Minibinder design against an HD-GYP domain-containing protein from Acidaminococcus

Target sequence: MITIPQFLDFATDTDNTEIVQWFLKLLELKSHGLFLHSQQVANYAAATAIKMGLPLSEVNSIKTAALLHDIGQLAIPNIILARYPYFNIRERTAYRRHCEAGASMVENIPSFSQIRKIILHHHENWDGSGYPKRLKGVNIPIGSRIIAVANFY

Starting binder, the first template: SIFDKAMDFIRALSKTYRDAIEEVDPGNPALIKEFYEDMSQAIQVVGEQSNFSEEQIERLKEVMAQ

Computed backbone of the complex, before any changes:
């Protein structure tokens, strides 16, 4: 049995499925560990969204956003990523940009509007201490909150 | 139009990387060179796996450099 996740977020839109696979191939090539981490986060996030009773379309968006949530790390130099989690201030600033970078990378895919928002805010904290916009509480997209819990250290 | 979406992705990635370097370590040519070399090789590999033509792969590398 193949253990590669079956991903059919948009059952009638093969272009969206193919482009997500293209992004994931790049992610895997840069970091197999990060690729596997993203798969695990996606599975937990989807299961959580289902248990919360969210609509299927929203569950699919959350799962896709979880698969891609760290895609913006492709825009961060490897020498900086190698310092994780012991970043200096400049390295931490660069690392934190992966949220905005990931959102930007899917910005021109019209059906990904909610996915983009979920990716953008997946490091916001309930108390407003997170990034990049310091959103707090219910202002944080539910998918971002689910992914943050699934991503917990 | 998977190729067009890949072009947009690479364009956004390259811009973001340059912006991050400019903010954190402005004008560090080693970091910029590392990025272009690593990503060009990655584009070659994944482009071939996606059955992009060599011309399409070269266009992706060109966009990444700009």
């Amino acid at each position: 049995m193949i253990t590669i996740p079956q991903f059919l977020d948009f059952a009638t839109d093969t272009d969206n499925t193919e482009i997500v696979q293209w992004f994931l191939k790049l992610l895997e090539l840069k970091s197999h560990g990060l690729f596997l981490h993203s798969q695990q986060v996606a599975n937990y996030a989807a299961a959580t969204a289902i248990k919360m009773g969210l609509p299927l379309s929203e569950v699919n968006s959350i799962k896709t956003a979880a698969l891609l949530h760290d895609i913006g790390q492709l825009a961060i130099p490897n020498i900086i990523l190698a310092r994780y989690p012991y970043f200096n201030i400049r390295e931490r600033t660069a690392y934190r940009r992966h949220c905005e970078a990931g959102a930007s990378m899917v910005e021109n895919i019209p059906s990904f509007s909610q996915i983009r928002k979920i990716i953008l805010h997946h490091h916001e904290n309930w108390d407003g201490s997170g990034y990049p916009k310091r959103l707090k509480g219910v202002n944080i997209p539910i998918g971002s909150r689910i992914i943050a819990v699934a991503n917990f250290y | 139009s998977i190729f067009d979406k890949a072009m947009d992705f690479i364009r956004a990635l390259s811009k973001t990387y340059r912006d991050a370097i400019e903010e954190v370590d402005p004008g560090n040519p080693a970091l910029i060179k590392e990025f272009y070399e690593d990503m060009s090789q990655a584009i070659q590999v994944v482009g071939e796996q996606s059955n992009f033509s060599e011309e399409q792969i070269e266009r992706l590398k060109e966009v990444m450099a700009q």

All structures and binding outcomes here are computed predictions, not laboratory measurements.

The first variant combines I21→L and E23→R in the binder's first helix, where I21 rests against target P77 and E23 forms a salt bridge with target R97. The sequence containing both is predicted to bind about as tightly as the template, and neither edit is kept. L21 only grazes P77, while R23 lies against target T93 and A94 with its positive charge near R97. The salt bridge seems dispensable, though the two edits could mask each other.

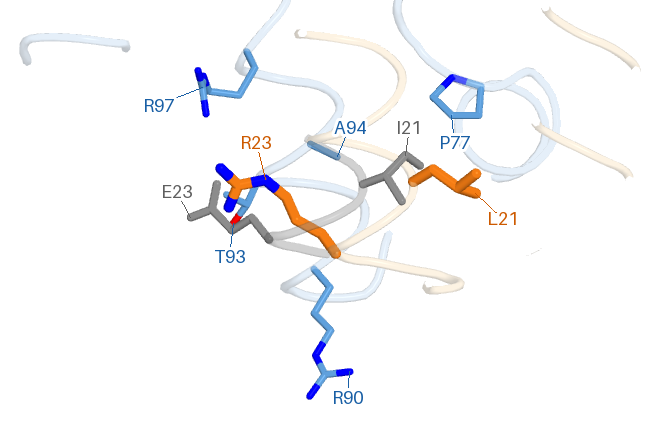
Binder edits I21→L and E23→R near target P77, T93, A94 and R97, with old side chains gray, new ones orange and target residues blue. Throughout, dashed lines are the polar contacts of just the one model drawn; a bond that most other predictions lack is treated as absent in the text.

Next come D8→S and Y17→V, also in the first helix. D8 touches target N108, and Y17 covers target A75, I76 and P77. Modelling places the pair level with the template, which stays. S8 hydrogen-bonds to N108, and V17 keeps A75 and P77 but loses I76. Binder F35 now reaches A75 and P77, perhaps making up for the missing ring.

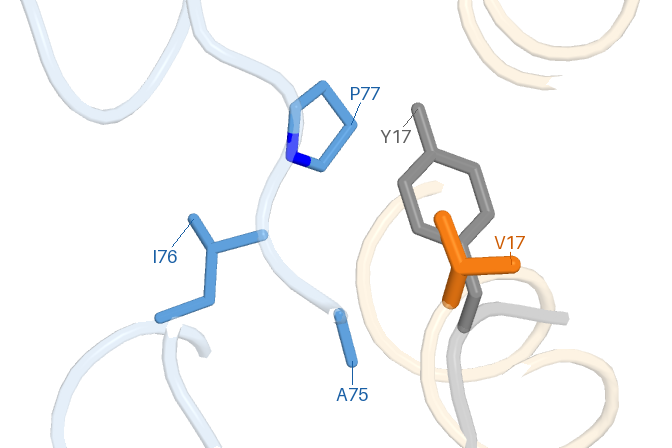
Binder edit Y17→V beside target A75, I76 and P77.

V46→K alters a second-helix valine that sits against target W22, K25 and L26. The edit is predicted to reduce affinity and is dropped. K46 loses L26, and binder F9 and I10 both lose W22. A positive charge probably fits poorly on this largely nonpolar patch, especially next to the target's own K25.

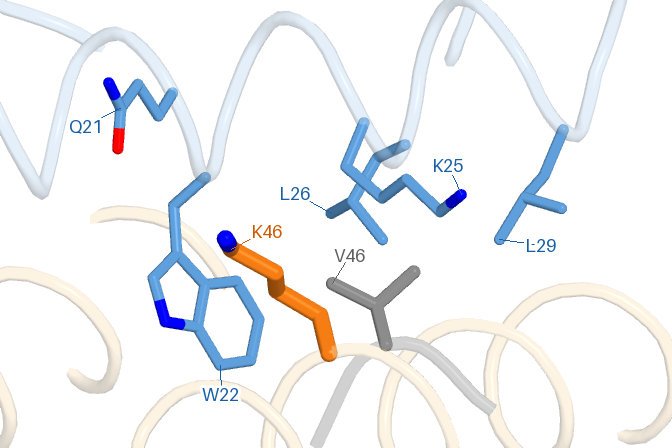
Binder edit V46→K among target W22, K25, L26 and L29.

D8→K reverses the charge of the binder residue touching target N108. After this edit, the binder is expected to lose affinity relative to the template. K8 still touches N108, and binder V24 loses target R90 at the far end of the helix. These contacts offer no clear explanation.

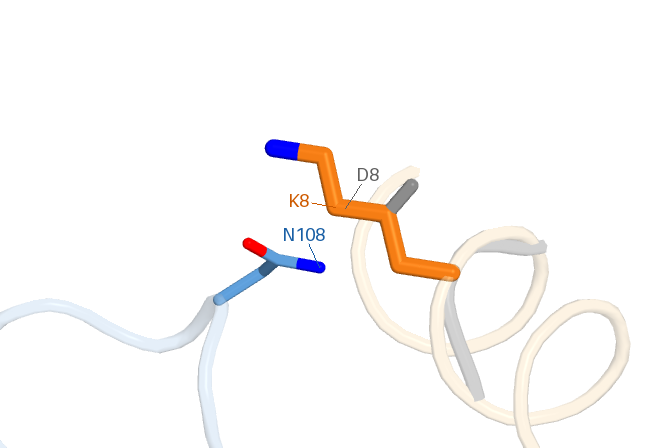
Binder edit D8→K next to target N108.

S50→E replaces a serine at the end of the second helix that only brushes target W22 and K25. Checked in silico, it looks like a large downgrade. E50 leans on W22 and forms a salt bridge with K25, but binder I21 and V24 lose target P77 and R90. A bigger side chain here may shift the whole binder, at a cost the new ion pair cannot repay.

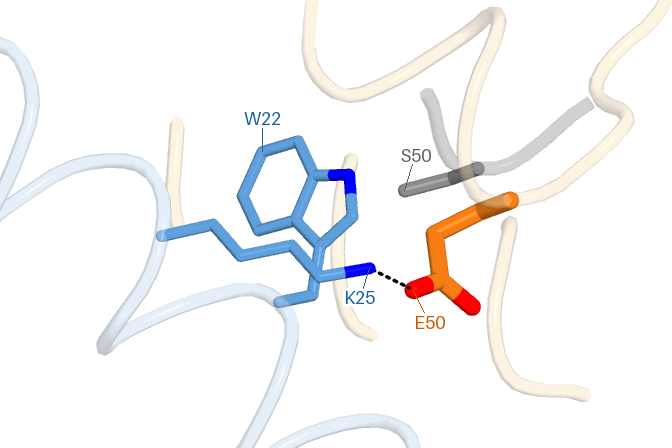
Binder edit S50→E beside target W22 and K25.

S50→I puts a branched hydrocarbon in the same spot at the edge of target W22 and K25. This sequence is predicted to bind more loosely than the template. I50 meets W22, while binder I21 again loses target P77. Since an uncharged replacement also fares badly, added bulk or loss of the hydroxyl is a likelier common cause than charge.

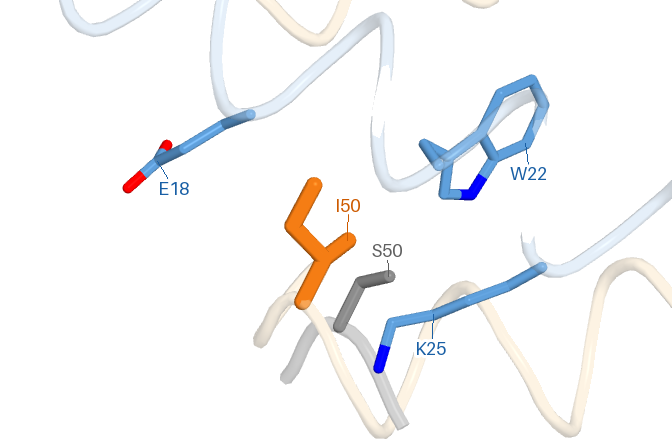
Binder edit S50→I near target E18, W22 and K25.

E23→Y exchanges the binder's salt-bridge partner for target R97 for an aromatic residue. The prediction puts it below the template. Y23 lies along target R90 and T93, and binder D19 takes over the pairing with R97. The variant with R23 gave up the original bridge without a net loss, so the bulky, rigid ring is the more plausible problem.

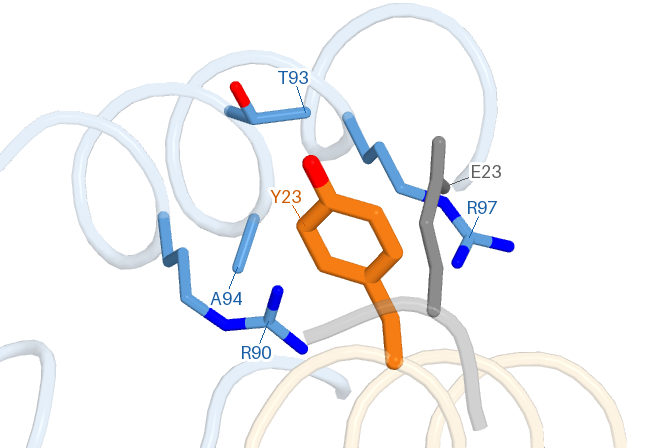
Binder edit E23→Y near target R90, T93, A94 and R97.

S50→V tries a smaller branched residue where the binder's serine skims target W22 and K25. In the modelled complex, this is an affinity-reducing edit. V50 contacts W22 and binder V46 gains target L29, yet the extra nonpolar contact does not help. All three replacements suggest that the site suits serine's small size, its hydroxyl, or both.

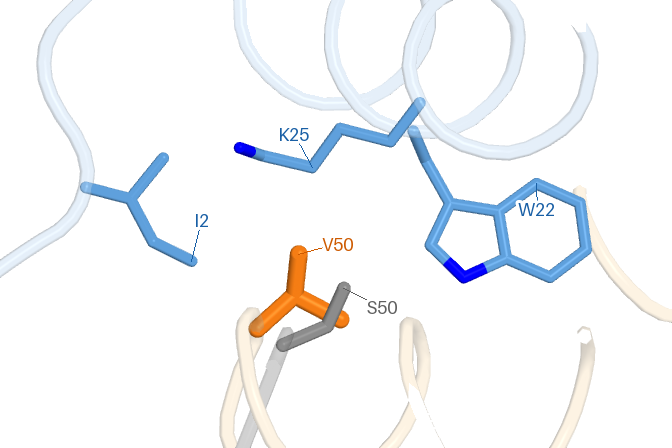
Binder edit S50→V beside target W22 and K25.

S40→T adds a methyl group to a second-helix residue with no lasting target contact. The binder is expected to match the template in affinity, so S40 stays. T40 makes no lasting contact either, as one would expect of a conservative edit away from the interface.

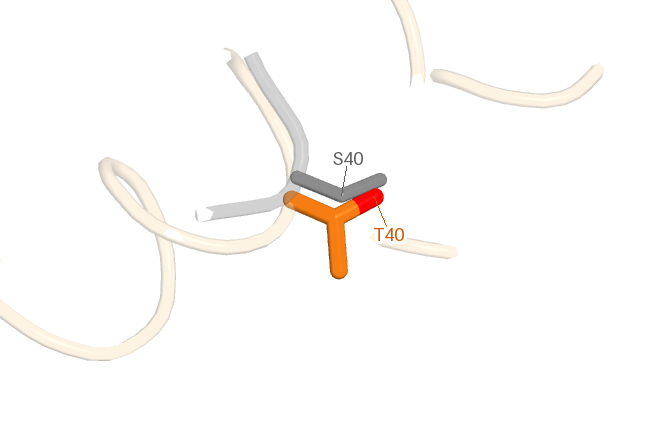
Binder edit S40→T, with no target residue close enough to draw.

A20→V enlarges a first-helix alanine that only just reaches target R97. In silico it looks like an upgrade, and it becomes the template. V20 settles against target I76 and A94, probably filling nonpolar space that alanine leaves empty. Its neighbors adjust: binder Y17 gives up target I76 and P77, while binder F35 gains target A75 and P77.

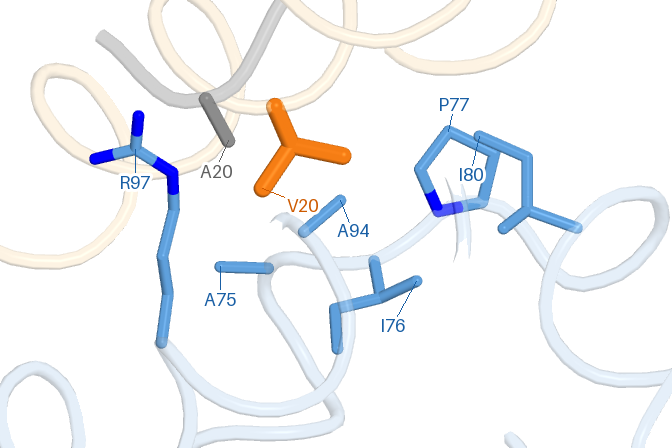
Binder edit A20→V among target I76, P77, A94 and R97.

E23→I removes a glutamate that, in the updated template, touches target R90 and T93 as well as pairing with R97. The sequence containing it is predicted to bind with unchanged tightness, and E23 stays. I23 contacts target R90, T93 and A94. Nonpolar contact appears to substitute for the salt bridge without improving on it.

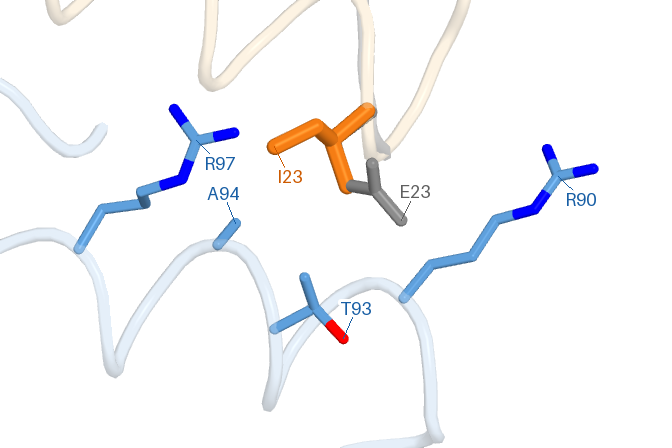
Binder edit E23→I near target R90, T93, A94 and R97.

T16→N changes a threonine in the middle of the first helix that sits against target A75 and A101. Modelling places it above the template, and it is carried forward alongside V20. N16 keeps A101 and adds a hydrogen bond to target S104, while binder Y17 and V20 both pick up target P77. The amide likely reaches a polar partner that the shorter threonine cannot.

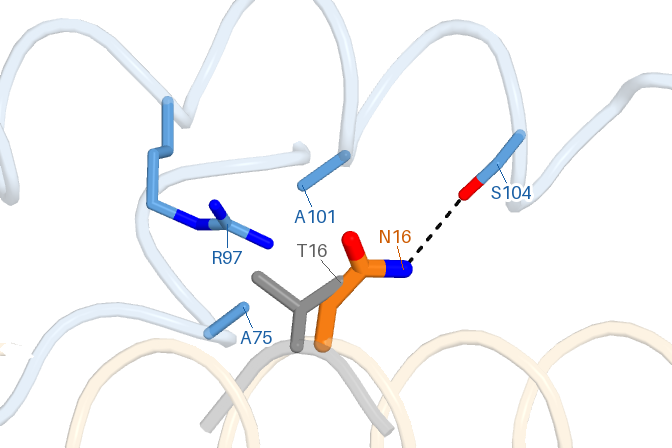
Binder edit T16→N near target A75, A101 and S104.

N16→L swaps that amide, which touches target A101 and bonds to S104, for a hydrocarbon of similar size. The edit is computed to weaken binding, so N16 stays. L16 contacts target A101 and M105, but its side chain cannot form the hydrogen bond. This supports the inference that polar pairing matters more here than added nonpolar surface.

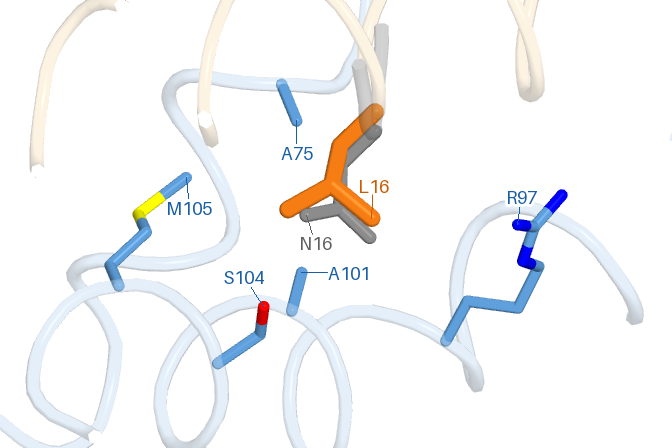
Binder edit N16→L near target A101, S104 and M105.

E34→D shortens a second-helix glutamate that hydrogen-bonds to target N78. Predicted affinity is on a par with the template, and the edit is not kept. D34 has no persistent contact with the target, which suggests that this bond contributes little, perhaps because water can satisfy the same groups.

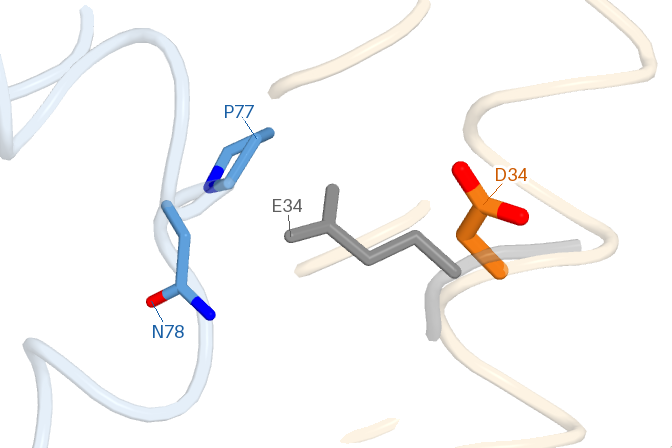
Binder edit E34→D beside target P77 and N78.

I2→L and G47→S come together. Near the binder's N-terminus, I2 contacts target D15, E18 and I19, while G47 in the second helix makes only glancing contact with target W22. Checked in silico, the pair looks like an upgrade, and both join the template. L2 keeps the old contacts and adds W22, whereas S47 has no lasting contact. Binder K5 gains a salt bridge to target D15, although binder F9 loses target W22, I71 and L74. Leucine's different branching may fit better, or replacing glycine may steady the helix, but neither edit is tested alone.

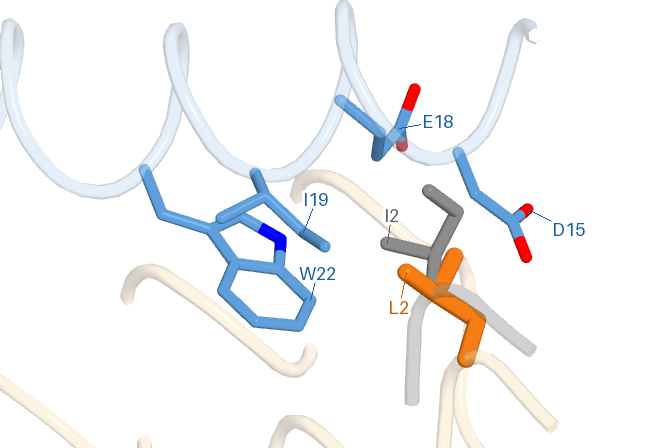
Binder edit I2→L among target D15, E18, I19 and W22.

A12→Y and A42→S change an alanine in each binder helix. A12 lies against target S104 and M105, and A42 against target L26. The sequence containing both is predicted to bind more loosely, and both are dropped. Y12 has the same partners as the alanine, and S42 only grazes target L26 and L29. Binder L2 loses target D15 and W22, and the salt bridge from binder K5 breaks. The ring may crowd its site, or the hydroxyl may suit the leucines poorly; this variant cannot separate the two.

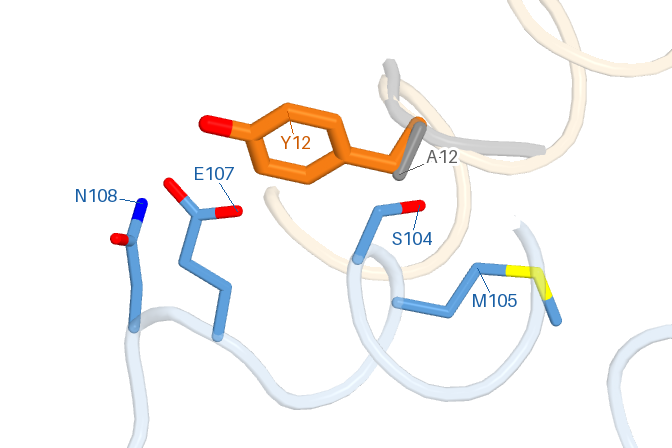
Binder edit A12→Y near target S104, M105, E107 and N108.

D19→Y replaces a first-helix aspartate in faint contact with target R97. The prediction puts it level with the template, so D19 stays. Y19 lies against R97, which also gains a hydrogen bond from binder N16. The added contacts bring no evident benefit, possibly because the position is at the rim of the interface.

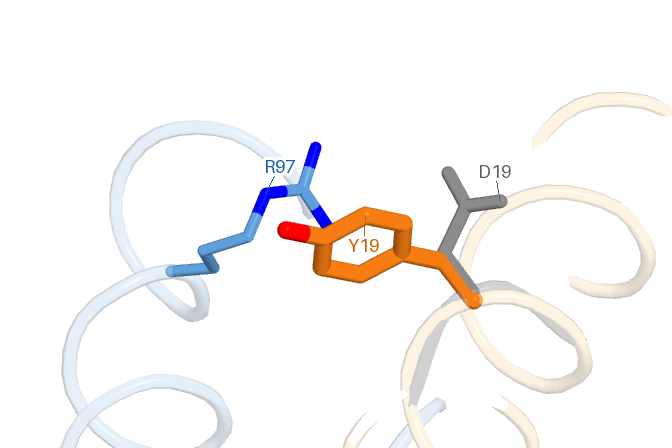
Binder edit D19→Y beside target R97.

The best design overall carries I2→L, T16→N, A20→V and G47→S. It is predicted to bind far better than the starting binder, and its interface is modelled with confidence.

Final binder: SLFDKAMDFIRALSKNYRDVIEEVDPGNPALIKEFYEDMSQAIQVVSEQSNFSEEQIERLKEVMAQ

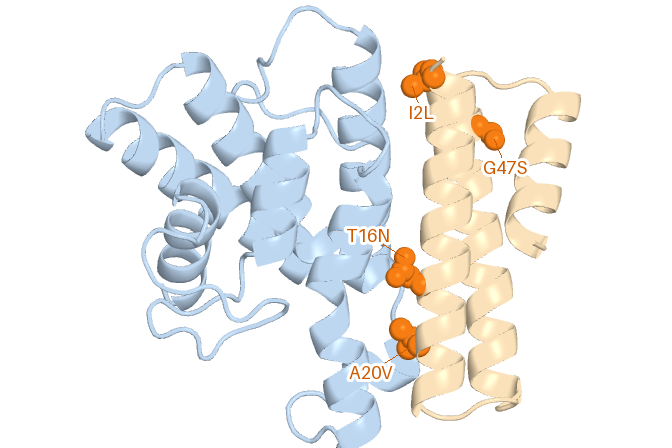
The final complex, with the target pale blue, the binder pale orange and side chains that differ from the start shown as orange spheres.

The predictions favor a binder that covers the target's nonpolar surface with closely fitting side chains. Binder L2, A6 and V46 surround target W22, while binder F9 and L13 lie over the patch formed by target F23, L26, L74 and M105. Farther along, binder Y17, V20, V24 and L31 cover the region of target A75 to I80. Many of these positions are never varied, so their roles rest on modelled contacts alone. Position 20 has direct support, favoring valine over alanine against target I76 and A94. Leucine at 2 and serine at 47 are supported only as a pair.

Two binder positions favor particular polar side chains. Position 16 does best with asparagine, which hydrogen-bonds to target S104. Position 50 does best with serine, which in the final model hydrogen-bonds to target E18 and W22. Binder positions 19, 34 and 40 tolerate the edits tried, and position 23 accepts isoleucine in place of glutamate.

The predictions argue against lysine at binder positions 8 and 46, leucine at 16, tyrosine at 23, and the combination of Y12 with S42. They also disfavor valine, isoleucine and especially glutamate at 50, where even a new salt bridge accompanies a large predicted loss in affinity.